User: The target is a lipocalin from Sulfitobacter sp. JL08.

Target sequence: MTVMRYAAVSALVLGLTGCAPAPDLAGFRDVSAPIAATTRFEPQRLDGTWWVRAEFAQTPTAARQVRYVWNGDGSFDIGPLDGALVRHDVSEGARWAASGGAPEIWLLWVDTGYRTAALGTPDGSFGMILDRGAAGGIDRIAAARDIFDWFGYDLTRLRETQR

Starting minibinder: MSEEERVAKRYKRLLEYMGHDDIFEAALERYPKRGPSSADALTEEEFEELEEIIKESLPGFSFGDESSQRKYLEKMKELILALLELQQ

Structure prediction before any mutation:
Amino acid sequence: MTVMRYAAVSALVLGLTGCAPAPDLAGFRDVSAPIAATTRFEPQRLDGTWWVRAEFAQTPTAARQVRYVWNGDGSFDIGPLDGALVRHDVSEGARWAASGGAPEIWLLWVDTGYRTAALGTPDGSFGMILDRGAAGGIDRIAAARDIFDWFGYDLTRLRETQR
Amino acid sequence: MSEEERVAKRYKRLLEYMGHDDIFEAALERYPKRGPSSADALTEEEFEELEEIIKESLPGFSFGDESSQRKYLEKMKELILALLELQQ
Repeated sequence: MTVMRYAAVSALVLGLTGCAPAPDLAGFRDVSAPIAATTRFEPQRLDGTWWVRAEFAQTPTAARQVRYVWNGDGSFDIGPLDGALVRHDVSEGARWAASGGAPEIWLLWVDTGYRTAALGTPDGSFGMILDRGAAGGIDRIAAARDIFDWFGYDLTRLRETQR
Repeated sequence: MSEEERVAKRYKRLLEYMGHDDIFEAALERYPKRGPSSADALTEEEFEELEEIIKESLPGFSFGDESSQRKYLEKMKELILALLELQQ
């Protein structure tokens, strides 16, 4: 039996940012990093209105509400609170997409109470934190940030939305 | 608190958010505190066992492809090993 040695794992991680090639970032995430949609998915519990509390963007963005309508048939109607809703079909697991070539949206994480959610995409072109309230939930917002970091998003590009 | 302690605390909370906290507790029980010494490295058998434990937590996640799933598995292994080192 060959003994495998992992004693230097922490030192290797620390060395990557100084002299290693830069991560392959596309949009807002390192696409070479893994990404997964969460196992916690009860789509009826995403129904209702949400505040966009933060999102990955080039420039600051405005606080706004979005509406999710679960249709009970494997689809959501999603859109601005006071705007047109667009049908998104759920594919495999916690992933859904509108027709017409829009990026598929992945539920990366949701807290057990369905009060805060982290949404993203594999190509890193999209990422946002939704919360039921316009304010508060600081520990859940911090959790969502840690989830994005785990999946290779560049947190320096995450913008808290302005009210 | 030291920077190592802050990193360990953050990673433990991340495992909880992802639903993987039972994996770290199982690893900690089976592979008691490991120092930074190479003499405390997991054996090949222990490494294979850890990998199987992590694999049992992956069903239900949607990775999009096998490459992403393999990378997630490797990232989990690295995280667990780093946490085991930090628990000295």

Model: All structures and binding effects discussed here are computed rather than measured.

User: Does p.Phe47Leu + p.Phe63Leu leave binding unchanged?

Model: No, predicted binding goes down, so the starting design remains the template. Binder position 47, in helix 3, loses its contact with the target's Met4, while Leu63, in a loop, still touches the target's Ala36. The binder shifts, and its Ser68 hydrogen bond to the target's Ile35 backbone disappears. Either lost aromatic ring could be responsible.

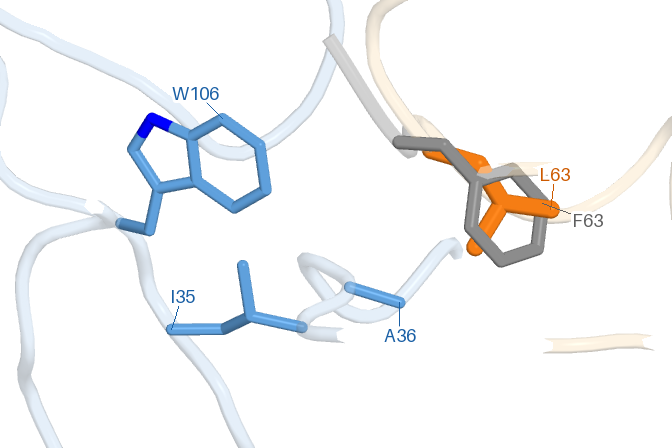
The site of p.Phe63Leu near target Ile35, Ala36 and Trp106, with the old side chain gray, the new one orange and target residues blue. In every panel, a dashed line is a polar contact in that particular model; only those that persist from model to model count as bonds in the text.

User: So if I introduce p.Phe63Met, does binding go down?

Model: Yes, it is predicted to drop sharply. Phe63 rests against the target's Ala36, but with methionine there is no reliable bound arrangement to inspect. A flexible hydrophobic chain seems a poor substitute for the flat, rigid ring.

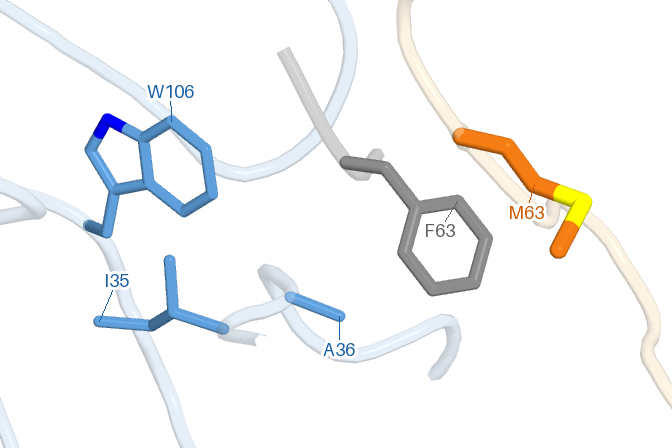
The p.Phe63Met variant laid onto the template's pose, near target Ile35, Ala36 and Trp106.

User: Is binding to the target enhanced by the p.Lys71Tyr + p.Glu85Val variant?

Model: No, it is greatly diminished in the prediction, which cannot place the binder with confidence. Both positions are in helix 4. Lys71 lies along the target's Pro34 and hydrogen-bonds to its Ser32 backbone, whereas Glu85 has no stable target contact. That makes the lysine the likelier cause, though the mutations are not separated.

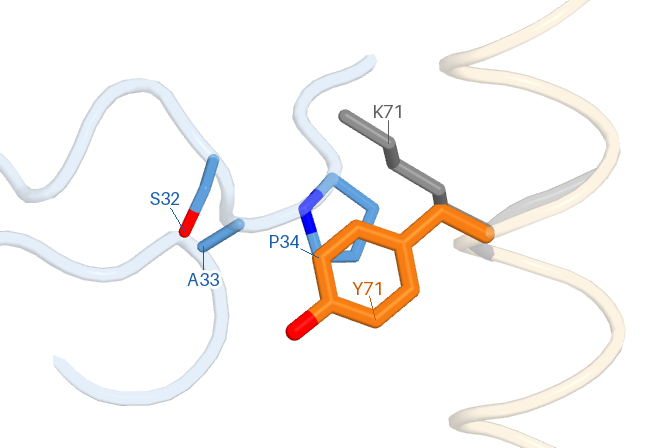
The site of p.Lys71Tyr, with target Ser32, Ala33 and Pro34.

User: What happens to binding when the binder carries p.Tyr72Arg + p.Ala82Asp?

Model: Predicted binding deteriorates severely, and no dependable pose emerges. Tyr72, in helix 4, nestles against the target's Pro34, Trp150 and Phe151, a nonpolar cluster that probably suits a ring better than a charge. Ala82 makes no lasting target contact, but aspartate there could also unsettle the helix.

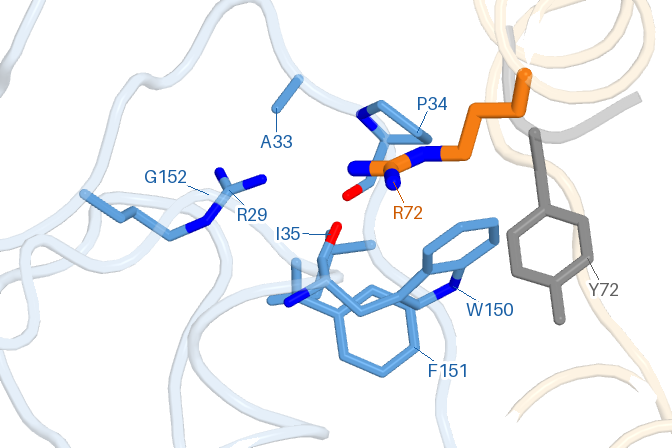
The p.Tyr72Arg variant laid onto the template's pose, near target residues including Pro34, Trp150 and Phe151.

User: Quick sanity check on p.Tyr72Leu: gain, loss, or wash?

Model: A predicted loss. Leucine keeps the contacts with the target's Pro34 and Trp150 but no longer reaches Phe151. The binder moves, and its Ser62 loses a hydrogen bond to the target's Arg95. Being hydrophobic is apparently not enough at position 72, where the ring's reach seems to matter.

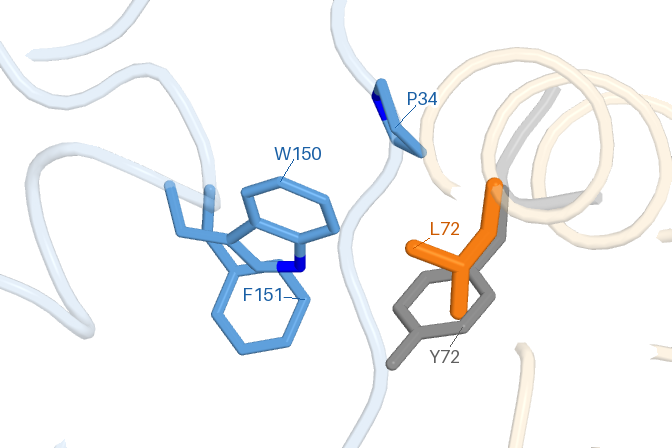
The site of p.Tyr72Leu, with target Pro34, Trp150 and Phe151.

User: I'm deciding whether to order the p.Arg10Glu variant. Does it bind better or worse than the template?

Model: Neither, predicted binding is about the same, and the template stays. Arg10, in helix 1, forms salt bridges with the target's Asp146 and Asp149, and glutamate gives them up. The pose shifts, with binder Gly60 gaining backbone hydrogen bonds to the target's Thr39. These may compensate, or the salt bridges may contribute little.

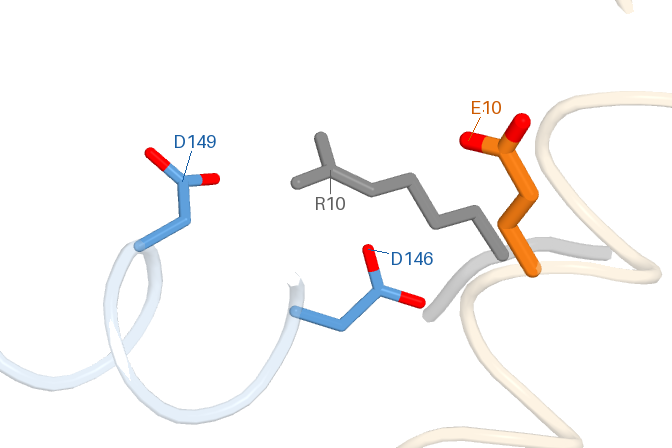
The site of p.Arg10Glu, with target Asp146 and Asp149.

User: Does p.Asp40Glu + p.Ser68Asp leave binding unchanged?

Model: No, predicted binding goes up, and this design becomes the template. Loop position 40 has no regular target contact before or after. In helix 4, Asp68 gives up serine's hydrogen bond to the target's Ile35 backbone and only grazes Ala33, Pro34 and Ile35. The binder resettles so that the backbone of its Pro59 and Gly60 hydrogen-bonds to the target's Thr39, while its Phe61 leaves Thr38 and Thr39. A similar rearrangement brings no gain with p.Arg10Glu, so the contacts do not fully explain this result.

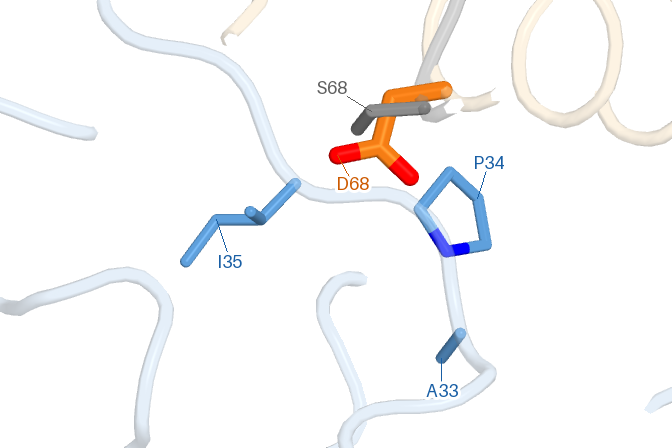
The site of p.Ser68Asp, with target Ala33, Pro34 and Ile35.

User: So if I introduce p.Met18Leu, does binding go down?

Model: No, it is predicted to go up, and Leu18 joins the template. This helix 1 position touches the target's Ile147 and Trp150 with either residue, and the neighboring binder Tyr17 now reaches Ile147 too. Leucine, branched and less flexible than methionine, may fit this hydrophobic patch more snugly.

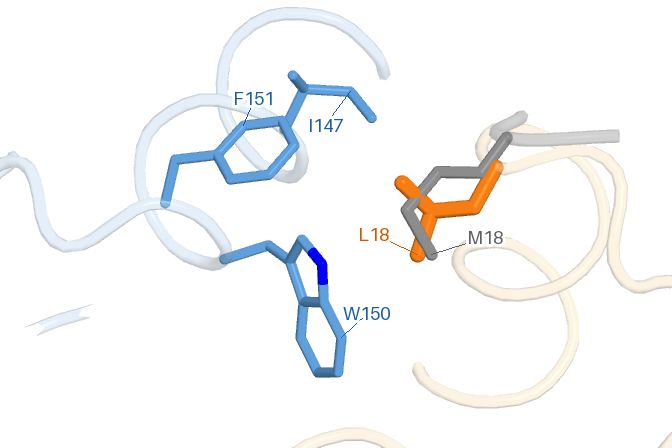
The site of p.Met18Leu, with target Ile147, Trp150 and Phe151.

User: Is binding enhanced by the p.Phe61Asp + p.Phe63Trp variant?

Model: No, predicted binding is much diminished. Both binder phenylalanines lie against the target's Ala36. Trp63 keeps that contact, but Asp61 makes no persistent one, and the hydrogen bonds from binder Pro59 and Gly60 to the target's Thr39 vanish. The new charge, the larger ring or both may disturb the loop.

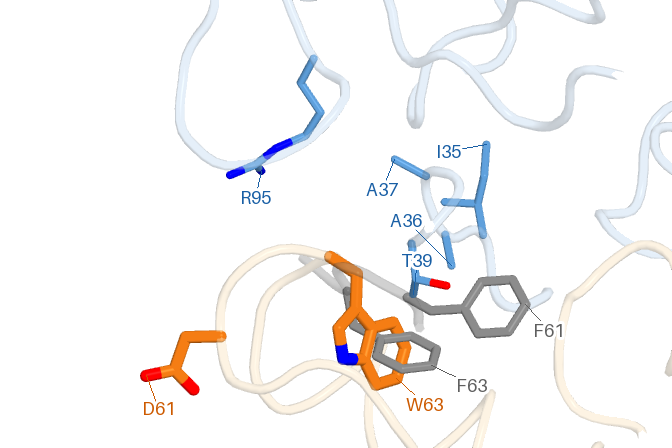
The sites of p.Phe61Asp + p.Phe63Trp, with target Ile35, Ala36, Ala37, Thr39 and Arg95.

User: What happens to binding when the binder carries p.Leu18Pro + p.Leu79Met?

Model: It is expected to deteriorate badly. Pro18 leaves the target's Ile147 and Trp150 and merely brushes Thr38, while binder Tyr17 loses its backbone hydrogen bond to the target's Trp109. Met79, in helix 4, touches Trp150 just as leucine does. Proline distorting helix 1 is the more plausible cause, though it is not tested alone.

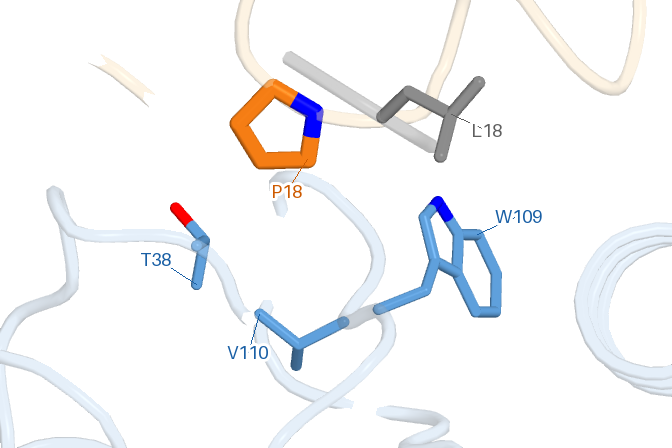
The site of p.Leu18Pro, with the old binder laid onto the new pose, near target Thr38, Trp109 and Val110.

User: Quick sanity check on p.Ser62Gln + p.Lys71Gln: gain, loss, or wash?

Model: A loss, by prediction. In the loop, Gln62 keeps the backbone pairing with the target's Ala37, bonds to Arg95 through backbone instead, and adds a hydrogen bond to Glu92. Gln71 stays against the target's Pro34 but loses lysine's hydrogen bond to Ser32, and binder Tyr17 slips off the target's Ile147. The added contacts bring no net benefit, and either mutation could be at fault.

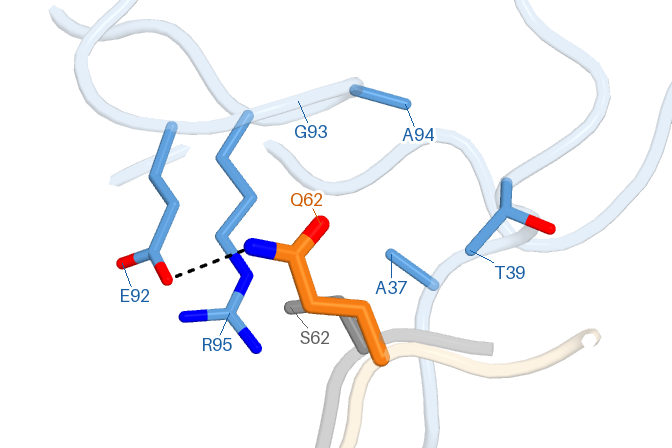
The site of p.Ser62Gln, with target residues including Ala37, Glu92 and Arg95.

User: I'm weighing an order for p.Phe47Glu + p.Met76Leu. Is it better or worse than the template?

Model: Better; predicted binding improves, and both mutations enter the template. Position 47 has no stable target contact in either design, and Leu76, in helix 4, only skims the target's Trp150, where methionine rests against it. Binder Phe61 regains the target's Thr38 and Thr39, while Pro59 and Gly60 give up backbone bonds to Thr39. The contacts offer no clear explanation, though replacing an unengaged hydrophobic ring with glutamate might suit the binder itself.

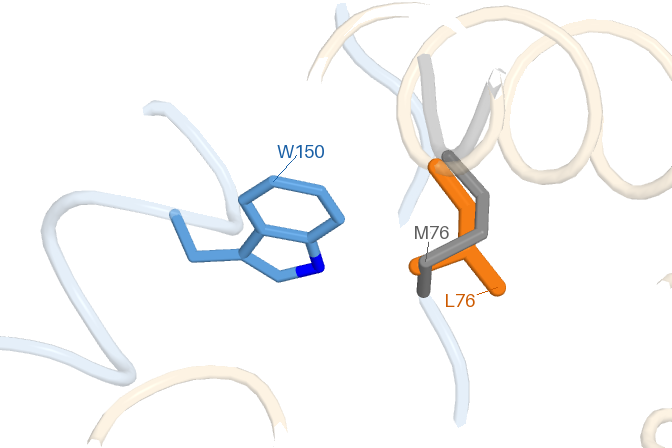
The site of p.Met76Leu, with the old binder laid onto the new pose, beside target Trp150.

User: Does p.Phe63Ile leave binding unchanged?

Model: No, predicted binding falls steeply. Ile63 still touches the target's Ala36, but binder Phe61 loses Ala36 and Thr38, and binder Lys75 loses its hydrogen bond to the target's Trp150 backbone. This suggests that the ring at position 63 helps hold the surrounding interface in shape.

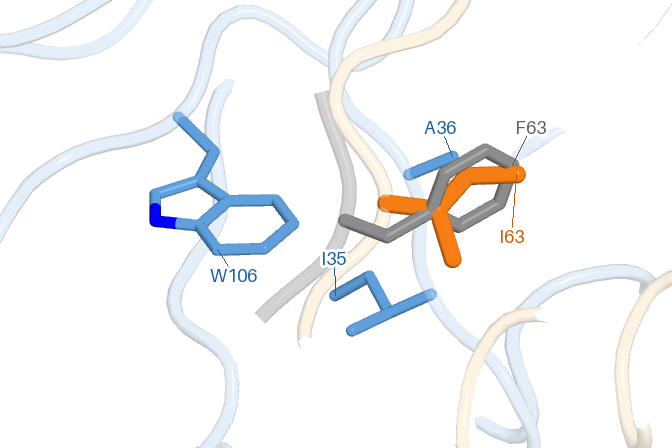
The site of p.Phe63Ile, with target Ile35, Ala36 and Trp106.

User: So if I introduce p.Phe63Ile + p.Gly64Val, does binding go down?

Model: Yes, the predicted drop is large. Val64 presses against the target's Trp106, which glycine hardly reaches, and Ile63 moves from Ala36 to the target's Glu92 and Arg95. Binder Ser62 loses its hydrogen bonds to Ala37 and Arg95. Since p.Phe63Ile alone is already very costly, valine fails to rescue it, but its own effect is unclear.

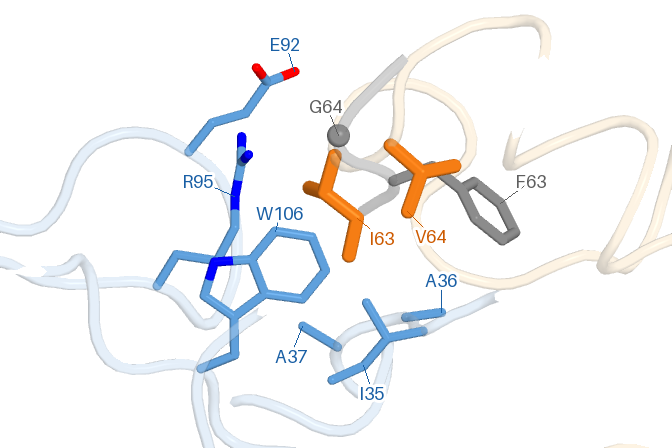
The sites of p.Phe63Ile + p.Gly64Val, with target residues including Ala36, Glu92, Arg95 and Trp106.

User: Is binding enhanced by the p.Tyr17Leu + p.Phe61Asn variant?

Model: No, it is diminished in the prediction. Leu17 keeps the backbone hydrogen bond to the target's Trp109 and the contact with Ala143, and leans on Trp109, but loses Ile147. Asn61 abandons the target's Ala36, Thr38 and Thr39, coming only faintly into contact with Glu92 and Arg95. The pose shifts, and binder Ser62 loses its bond to Arg95. Losing either ring could account for the decline.

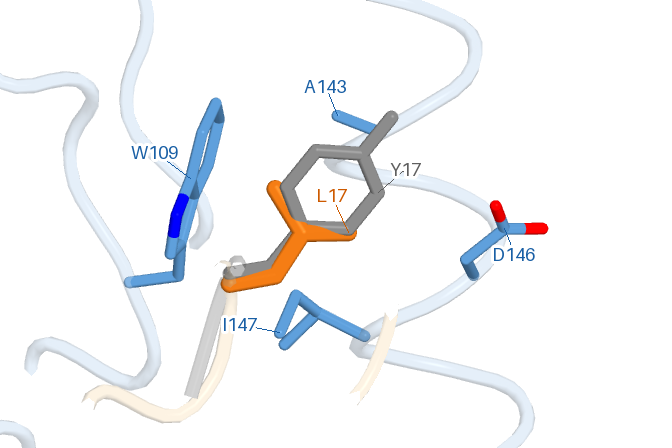
The site of p.Tyr17Leu, with target Trp109, Ala143, Asp146 and Ile147.

User: Which design comes out best, and what does this target want from a binder?

Model: The best carries p.Met18Leu + p.Asp40Glu + p.Phe47Glu + p.Ser68Asp + p.Met76Leu. It has a confidently modelled interface and is predicted to bind far better than the starting design.

Its sequence: MSEEERVAKRYKRLLEYLGHDDIFEAALERYPKRGPSSAEALTEEEEEELEEIIKESLPGFSFGDESDQRKYLEKLKELILALLELQQ

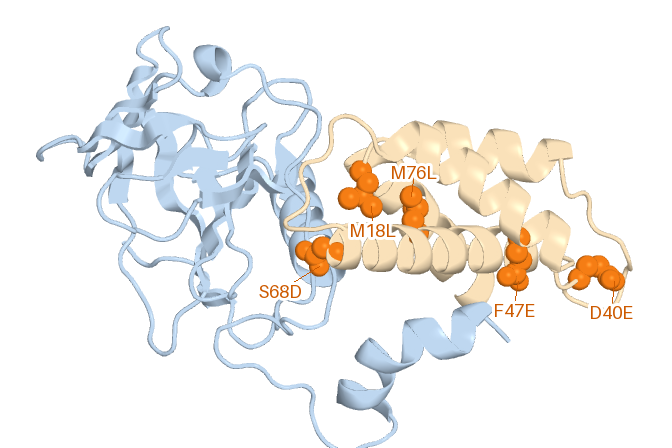
The final complex, with the target pale blue, the binder pale orange and side chains that differ from the start as orange spheres.

The predictions favor hydrophobic cover for the target's helical patch around Ile147, Trp150 and Phe151. Binder Leu14, Tyr17, Leu18, Tyr72, Lys75 and Leu79 supply it, with leucine preferred to methionine at 18 and tyrosine to leucine at 72.

Along the target's loop from Ser32 to Thr39, they favor phenylalanine at binder position 63, since every design replacing it fares worse. They also support keeping Phe61, Ser62 with its hydrogen bonds to the target's Ala37 and Arg95, and Lys71 against Ser32 and Pro34, although those residues change only in pairs. The binder's Arg10 salt bridges appear dispensable in the starting design, and the acidic residues at 40, 47 and 68 accompany gains without making firm target contacts.

The changes to avoid, on these predictions, are aliphatic replacements for the rings at 63 and 72 and, less certainly, proline at 18, a charge at 72 or a small polar residue at 61.